# Fitting a minibinder to a Crp/Fnr family regulator

The surface covered by the binder ran along a largely hydrophobic helix face and spread onto neighbouring helices and strands, where leucines lay among charged side chains. It belonged to the target, a Crp/Fnr family transcriptional regulator from Flavobacteriia.

Target sequence: MIQADPQTISSIFPLFTDQRLLNVLADRGTIRTYAAGDYVMDRGMPVEFIPLLLTGSLRIMRRDDEDKELLLYYLRAGETCASSLTCCMGKTNSEVEALAEEDTEVLAIPSNLVDEWMEEFPEWKAFVMRIYHDRFQELLETIDAIAFQQLDERLMRYFNERIDNQGGDNVIKASHQEIANDLHSSREVISRLLKQMEKNGMVTLGRNRVEVLES

The binder, 70 residues long, met this surface mainly through its first two helices.

Starting binder sequence: MSKDTKEYSAKDKAIALYKINAKEVKVLGNIEGAEELYEEAVKALKKLFDILADQFGFTDEEYEEEFGDI

Computed backbone of the complex, before any changes:
Amino acid sequence: MIQADPQTISSIFPLFTDQRLLNVLADRGTIRTYAAGDYVMDRGMPVEFIPLLLTGSLRIMRRDDEDKELLLYYLRAGETCASSLTCCMGKTNSEVEALAEEDTEVLAIPSNLVDEWMEEFPEWKAFVMRIYHDRFQELLETIDAIAFQQLDERLMRYFNERIDNQGGDNVIKASHQEIANDLHSSREVISRLLKQMEKNGMVTLGRNRVEVLES
Amino acid sequence: MSKDTKEYSAKDKAIALYKINAKEVKVLGNIEGAEELYEEAVKALKKLFDILADQFGFTDEEYEEEFGDI
Repeated sequence: MIQADPQTISSIFPLFTDQRLLNVLADRGTIRTYAAGDYVMDRGMPVEFIPLLLTGSLRIMRRDDEDKELLLYYLRAGETCASSLTCCMGKTNSEVEALAEEDTEVLAIPSNLVDEWMEEFPEWKAFVMRIYHDRFQELLETIDAIAFQQLDERLMRYFNERIDNQGGDNVIKASHQEIANDLHSSREVISRLLKQMEKNGMVTLGRNRVEVLES
Repeated sequence: MSKDTKEYSAKDKAIALYKINAKEVKVLGNIEGAEELYEEAVKALKKLFDILADQFGFTDEEYEEEFGDI
């Protein structure tokens, strides 16, 4: 069994300063190495350990109903997989795959210790909480990206529908707030998108006015 | 890019993100001391659901299959 050095663990995971926790991590954790392309965690398998990343990187992926892979996020040193934690604490099988993006070392923590340590070690609880916090911040960023990416298509459809209802008149008299309300978006997002479309020659903007140059 | 090619759709990506985060929020709700983070996470999840429903729509079958536990 390869064991990690407590000082090395503390340097990579700076939230861990409690010597009792560091000693338990070093004693109960096992260093595992993976070559680029190796699977660290497979879909549908029981989560038997939590990978605390020491070096390298992991690519976290989910498969859709047609067995296509969706990249969710990357893990770097000092992080662990929120999905692994969730499966351990929720007692479910893995719904994600973890692939070593490069040569990677992890500290493998037996999954049966995760809940026990939540009660015994405040720093472990704080680490788990930070992992979830960072994931939710990433979710918020992803929500904004999805909304923006799809909104240009919805906006053009909205304009084409209004033009049709106006007998082909390509001038839409509406404020950015009105358009945002109609599309269940925000005024700021609509204004930013419309300015980008004007730069690209797709519309001409005026006060409460959008002239569509492309149908 | 051809519409006939089986690509991972924006809808399927968003549903996958919702389902993963919903499970994480459920576990987070059982952690003592995480109440503020839990409340923020629930708000984020609701925002994602609202965007999914607005942008993509769902059939009754899809709604039951993907979100029936929520």

All structures and binding outcomes described here were computed, and none was measured. Each round made one or more replacements in the reference, meaning the best binder design up to that point.

## The first helix and its neighbours

Round 1 changed glutamate 7 to isoleucine, leucine 17 to methionine and leucine 37 to glutamate, and scored below the starting design, which remained the reference. Binder Leu37 had rested against target Met129 and His133, whereas Glu37 kept only Met129. Binder Met17 settled on target Thr142, and position 7 stayed peripheral. A charge beside a methionine was a plausible cost, although it was not tested alone.

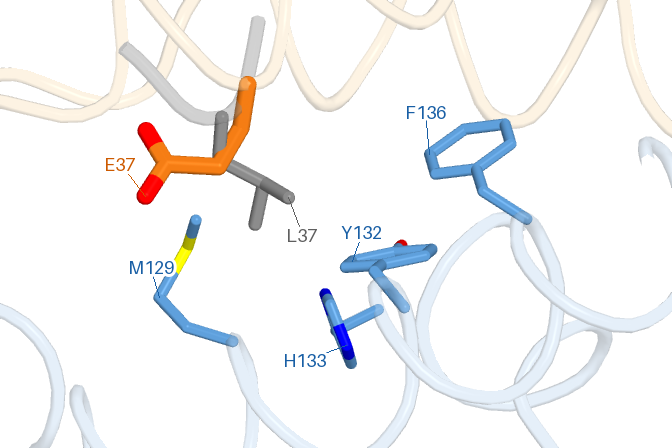
Leucine 37 to glutamate near target Met129 and His133, with the old side chain gray, the new one orange and target residues blue. Only one of the repeated predictions is pictured each time, with dashes for its possible hydrogen bonds; the description keeps to bonds found in a majority of the models.

In round 2, alanine 10 to leucine came with glutamate 24 to asparagine. The pair was predicted to bind more tightly and became the reference. Binder Ala10 had only grazed target Gln150, while Leu10 reached target Ala145, Ile146 and Gln149. Binder Asn24 stayed against target Tyr132 and turned a packing contact with target Thr86 into a hydrogen bond. A neutral amide may have suited this site better than a carboxylate, but either replacement could have supplied the gain.

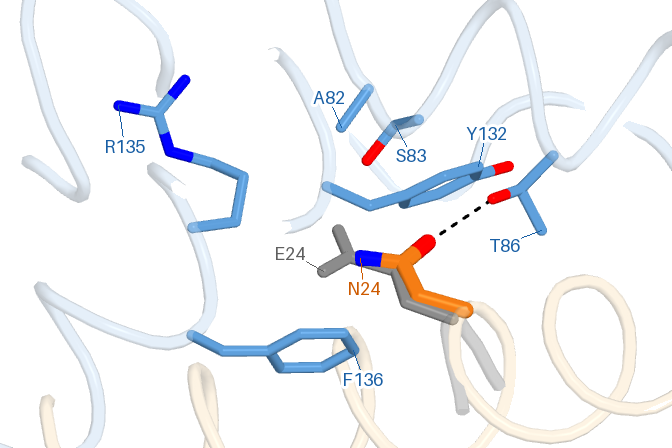
Glutamate 24 to asparagine beside target Thr86, Tyr132 and Phe136.

Round 3 combined glutamate 7 to glycine, aspartate 12 to glutamate and leucine 28 to isoleucine, scoring level with the reference, which was kept. Binder position 12 exchanged contact with target Leu70 for a salt bridge to target Lys68, and position 28 moved from target Phe136 to Tyr132. Position 7 stayed free. Contacts had been traded for no apparent profit.

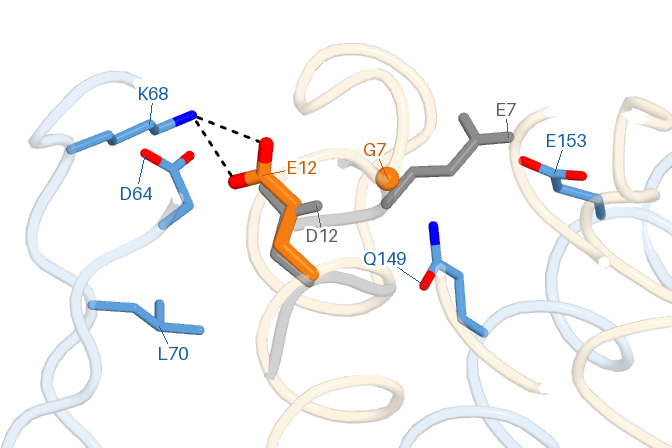
Aspartate 12 to glutamate and glutamate 7 to glycine, with target Asp64, Lys68 and Leu70.

Asparagine 21 to alanine, alone in round 4, was predicted to bind more weakly and was dropped. Both side chains touched target Phe136, but the binder shifted, gaining target contacts near its N-terminus while its Leu10 left target Ala145 and its Ile20 left target Val96. Asparagine may have helped seat the helix in this particular design.

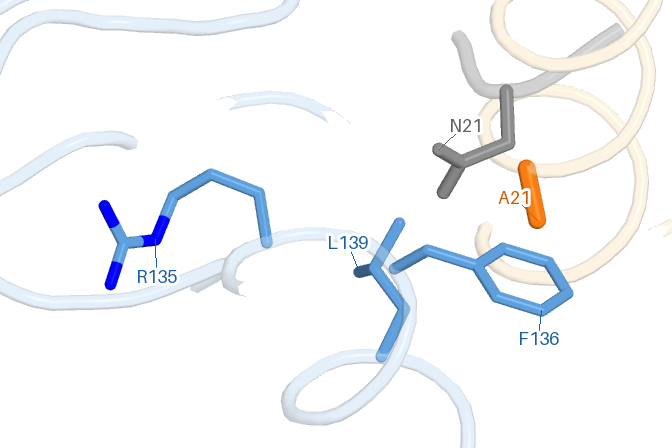
Asparagine 21 to alanine near target Arg135, Phe136 and Leu139.

Round 5 changed valine 27 to histidine, which scored below the reference and was discarded. Either residue lay against target Thr86 and Met89, and the binder even gained contacts elsewhere, so the contacts did not explain the result. Perhaps a small nonpolar side chain fitted more comfortably than a polar ring.

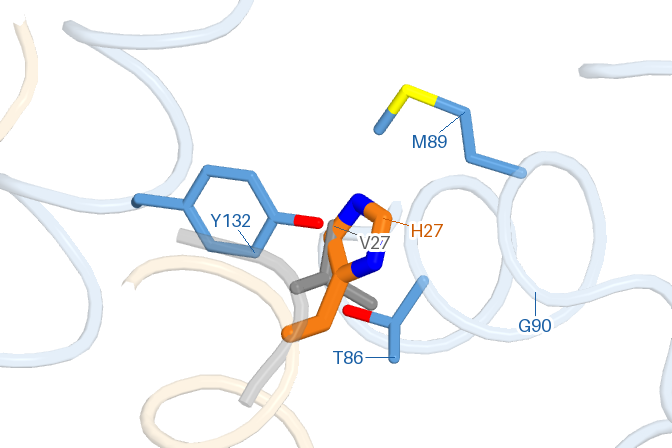
Valine 27 to histidine beside target Thr86 and Met89.

Round 6 brought asparagine 24 to serine, valine 25 to isoleucine and leucine 28 to phenylalanine. Predicted binding weakened, and the reference stood. Binder Ser24 preserved the hydrogen bond to target Thr86, but positions 25 and 28 both let go of target Phe136, with the new ring resting on target Tyr132. Poorer coverage of Phe136 may have contributed.

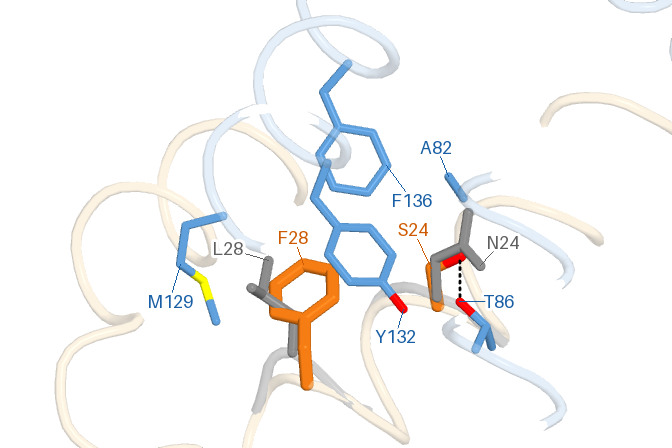
Asparagine 24 to serine and leucine 28 to phenylalanine, with target Thr86, Tyr132 and Phe136.

Leucine 10 to asparagine, aspartate 12 to tyrosine and glutamate 65 to asparagine made little difference in round 7 and were not adopted. Binder Asn10 replaced the leucine's packing with a hydrogen bond to target Gln149. Binder Tyr12 only brushed target Leu70, where aspartate had sat closely, and position 65 remained off the interface. Position 10 apparently did not have to be hydrophobic.

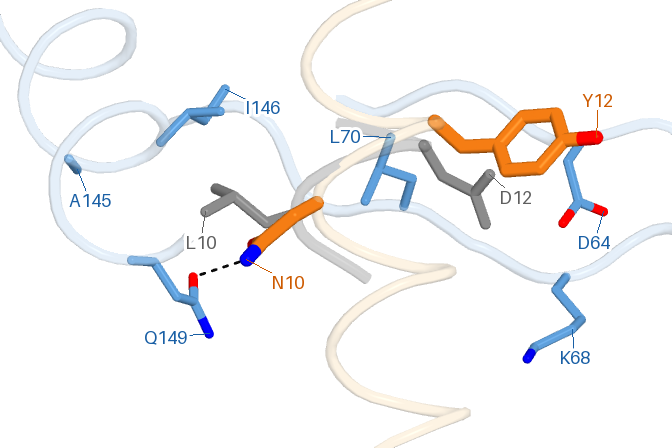
Leucine 10 to asparagine and aspartate 12 to tyrosine, with target Leu70, Ile146 and Gln149.

Round 8 isolated leucine 28 to isoleucine, and predicted binding was about the same, so leucine stayed. The isoleucine retained target Phe136 and added target Tyr132. The two isomers offer similar nonpolar bulk, which probably mattered more than the extra contact.

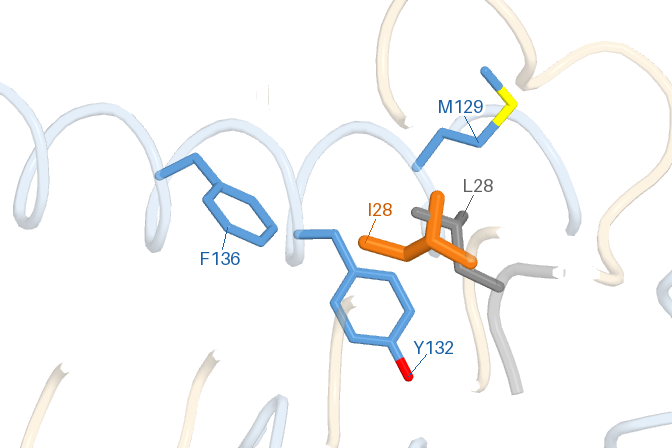
Leucine 28 to isoleucine near target Met129, Tyr132 and Phe136.

## Along the target's long helix

Round 9 changed glutamate 40 to phenylalanine, isoleucine 51 to leucine and phenylalanine 56 to leucine. This design scored above the reference and took its place. Binder Glu40 had made no lasting contact, but Phe40 lay across target His133, Phe136, Gln137 and Leu140. Binder Leu51 kept target Ile143 and Ile146 and added Ala147, while binder Leu56 reached target Gln150 from a previously idle position. Broader nonpolar coverage of the helix was the likely benefit, though no single replacement could be credited.

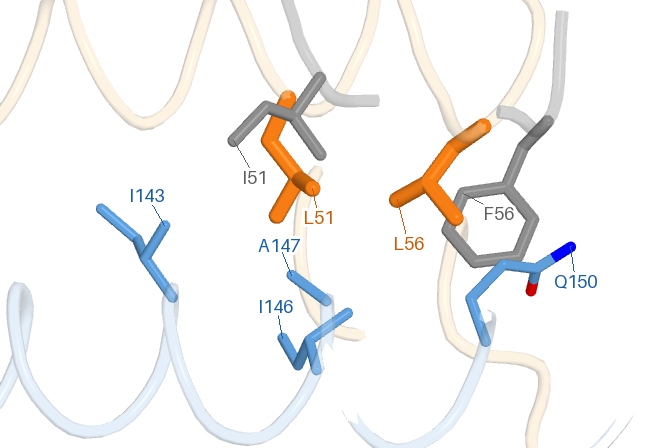
Isoleucine 51 to leucine and phenylalanine 56 to leucine, with target Ile143, Ile146, Ala147 and Gln150.

With leucine 10 to aspartate in round 10, the binder was predicted to bind more tightly, and this became the reference. Binder Asp10 still touched target Ile146 but gave up target Gln149, so the contacts offered no explanation. A carboxylate can remain hydrated at the rim of an interface, which may be why it was accepted.

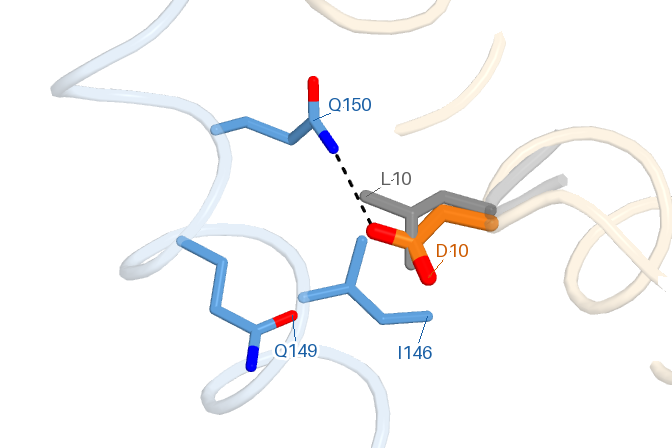
Leucine 10 to aspartate beside target Ile146, Gln149 and Gln150.

## The middle of the interface and its flanking loops

Round 11 joined leucine 17 to glycine, glutamate 32 to glutamine and alanine 41 to leucine. It scored far below the reference and was set aside. The variant could not be placed reliably on the target, leaving its contacts unknown. Previously, binder Leu17 had bridged target Leu72 and Leu139, binder Glu32 had made a backbone hydrogen bond to target Lys125, and binder Ala41 had sat against target Phe136. Glycine could have left a cavity and loosened the helix, while leucine could have crowded the aromatic ring.

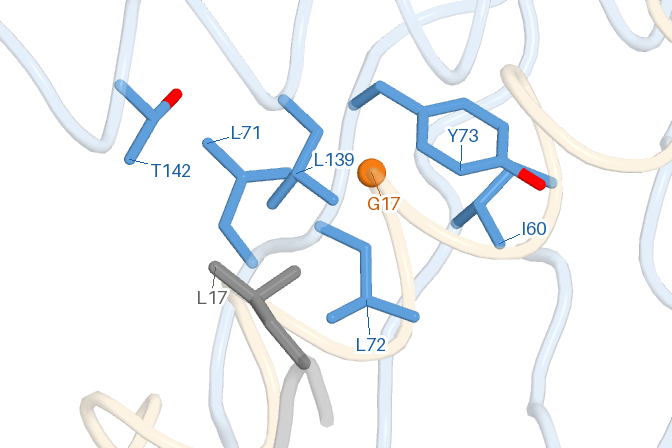
Leucine 17 to glycine, laid onto the earlier design's pose, near target Leu72, Leu139 and Thr142.

In round 12, lysine 6 to asparagine, glutamate 7 to glycine and asparagine 21 to alanine scored on a par with the reference, which was retained. Binder Ala21 kept target Phe136 but lost Leu139. In the binder's loop, Asn6 formed a new hydrogen bond to the backbone of target Glu69, and Gly7 skimmed target Lys68. Either the loop replacements or those adopted since round 4 may have offset the alanine's earlier cost.

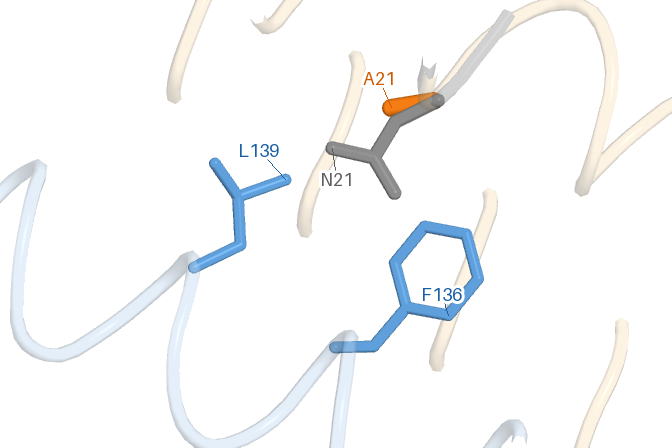
Asparagine 21 to alanine beside target Phe136 and Leu139.

Round 13 paired leucine 28 to isoleucine with glutamine 55 to asparagine. Predicted binding hardly moved, and neither was kept. Binder position 28 held target Tyr132 and Phe136 with either isomer, and position 55 only glanced off the target before and after, as suited two conservative replacements.

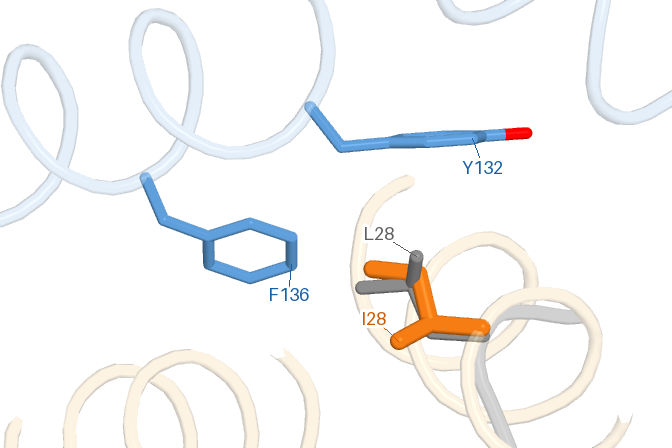
Leucine 28 to isoleucine with target Tyr132 and Phe136.

Leucine 17 to aspartate, lysine 23 to glutamate and leucine 37 to phenylalanine made up round 14, whose design was predicted to bind far more weakly and was rejected. Binder Asp17 hydrogen-bonded to target Thr142 but abandoned target Leu72 and Leu139. Charge reversal at binder position 23 removed the salt bridge to target Glu95. Binder Phe37 added target Tyr132 and Phe136 to the leucine's partners, which might have meant better packing or crowding. A charge among leucines and the broken ion pair were both likely penalties.

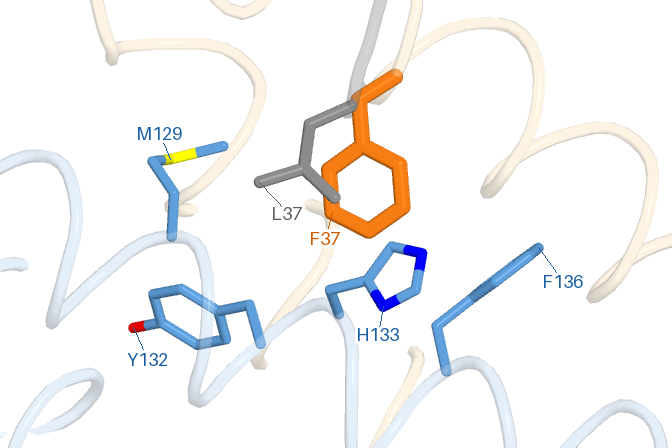
Leucine 37 to phenylalanine among target Met129, Tyr132, His133 and Phe136.

## The rim and the target's strands

Round 15 changed aspartate 10 to leucine and leucine 28 to isoleucine, scoring about the same and leaving the reference in place. Binder Leu10 regained target Gln149, and position 28 kept both aromatic partners. Since isoleucine had been neutral earlier, undoing round 10 might have been expected to cost something. That it did not suggested that the preference for aspartate was weak or depended on context.

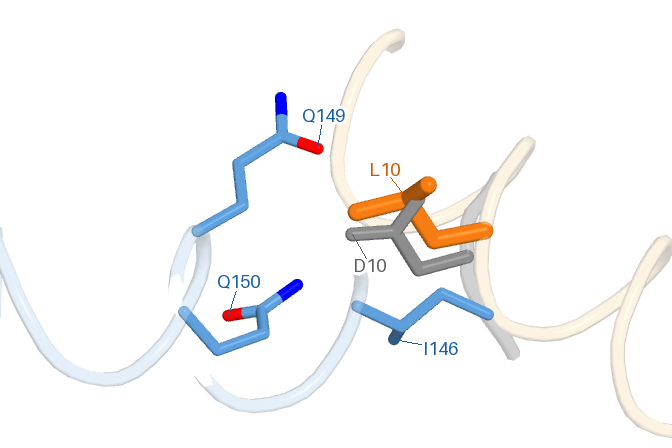
Aspartate 10 to leucine near target Ile146, Gln149 and Gln150.

Round 16 introduced tyrosine 8 to glutamate, alanine 16 to glutamine and leucine 48 to arginine. The result scored far below the reference and was not carried forward. Binder Tyr8 had lain along target Lys68, Glu69 and Leu70, hydrogen-bonding to the backbone of Lys68, and glutamate lost all of this. Binder Gln16 hydrogen-bonded to target Arg62, which alanine had scarcely reached. Binder position 48 left target Leu139 and gained a salt bridge to target Asp144, and the whole binder shifted. The new polar bonds apparently could not repay the lost packing.

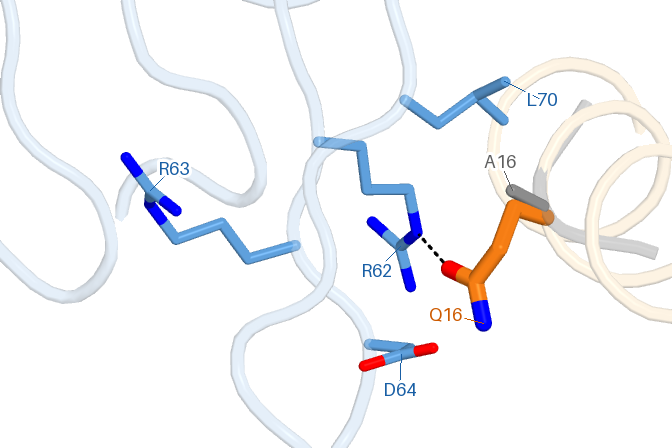
Alanine 16 to glutamine beside target Arg62, Asp64 and Leu70.

## The whole interface

The best design was the reference from round 10, which scored far above the start and had a confidently predicted interface. Its net replacements were alanine 10 to aspartate, glutamate 24 to asparagine, glutamate 40 to phenylalanine, isoleucine 51 to leucine and phenylalanine 56 to leucine.

Final binder sequence: MSKDTKEYSDKDKAIALYKINAKNVKVLGNIEGAEELYEFAVKALKKLFDLLADQLGFTDEEYEEEFGDI

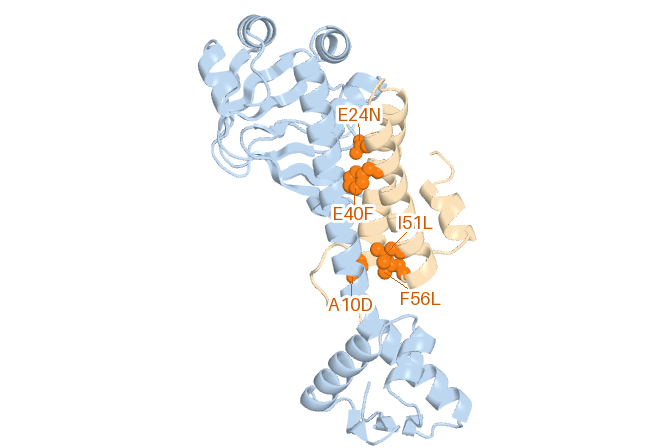
The final complex, with the target pale blue, the binder pale orange and side chains that differ from the start as orange spheres.

The predictions favored nonpolar cover over the target helix from Met129 to Ala147, especially around Phe136. The binder supplied it with leucines at 17, 37, 48 and 51, leucine or isoleucine at 28, phenylalanine at 40 and a small alanine at 41, with Leu56 extending the patch. Around this core, they favored binder Tyr8 along the target's strand, Val27 against target Met89, Asn24 bonded to target Thr86 and a positive Lys23 facing target Glu95. Asparagine was the safer choice at binder position 21, whereas position 10 tolerated varied chemistry.

Most of these preferences were inferred from grouped replacements. With that caution, the predictions argued against histidine at binder position 27, extra bulk at 41, loss of the ring at 8 and a negative charge at 23. Above all, they disfavored designs that stripped away Leu17 or put charges into the hydrophobic sites at 17 and 48, even when a new hydrogen bond or salt bridge came in return.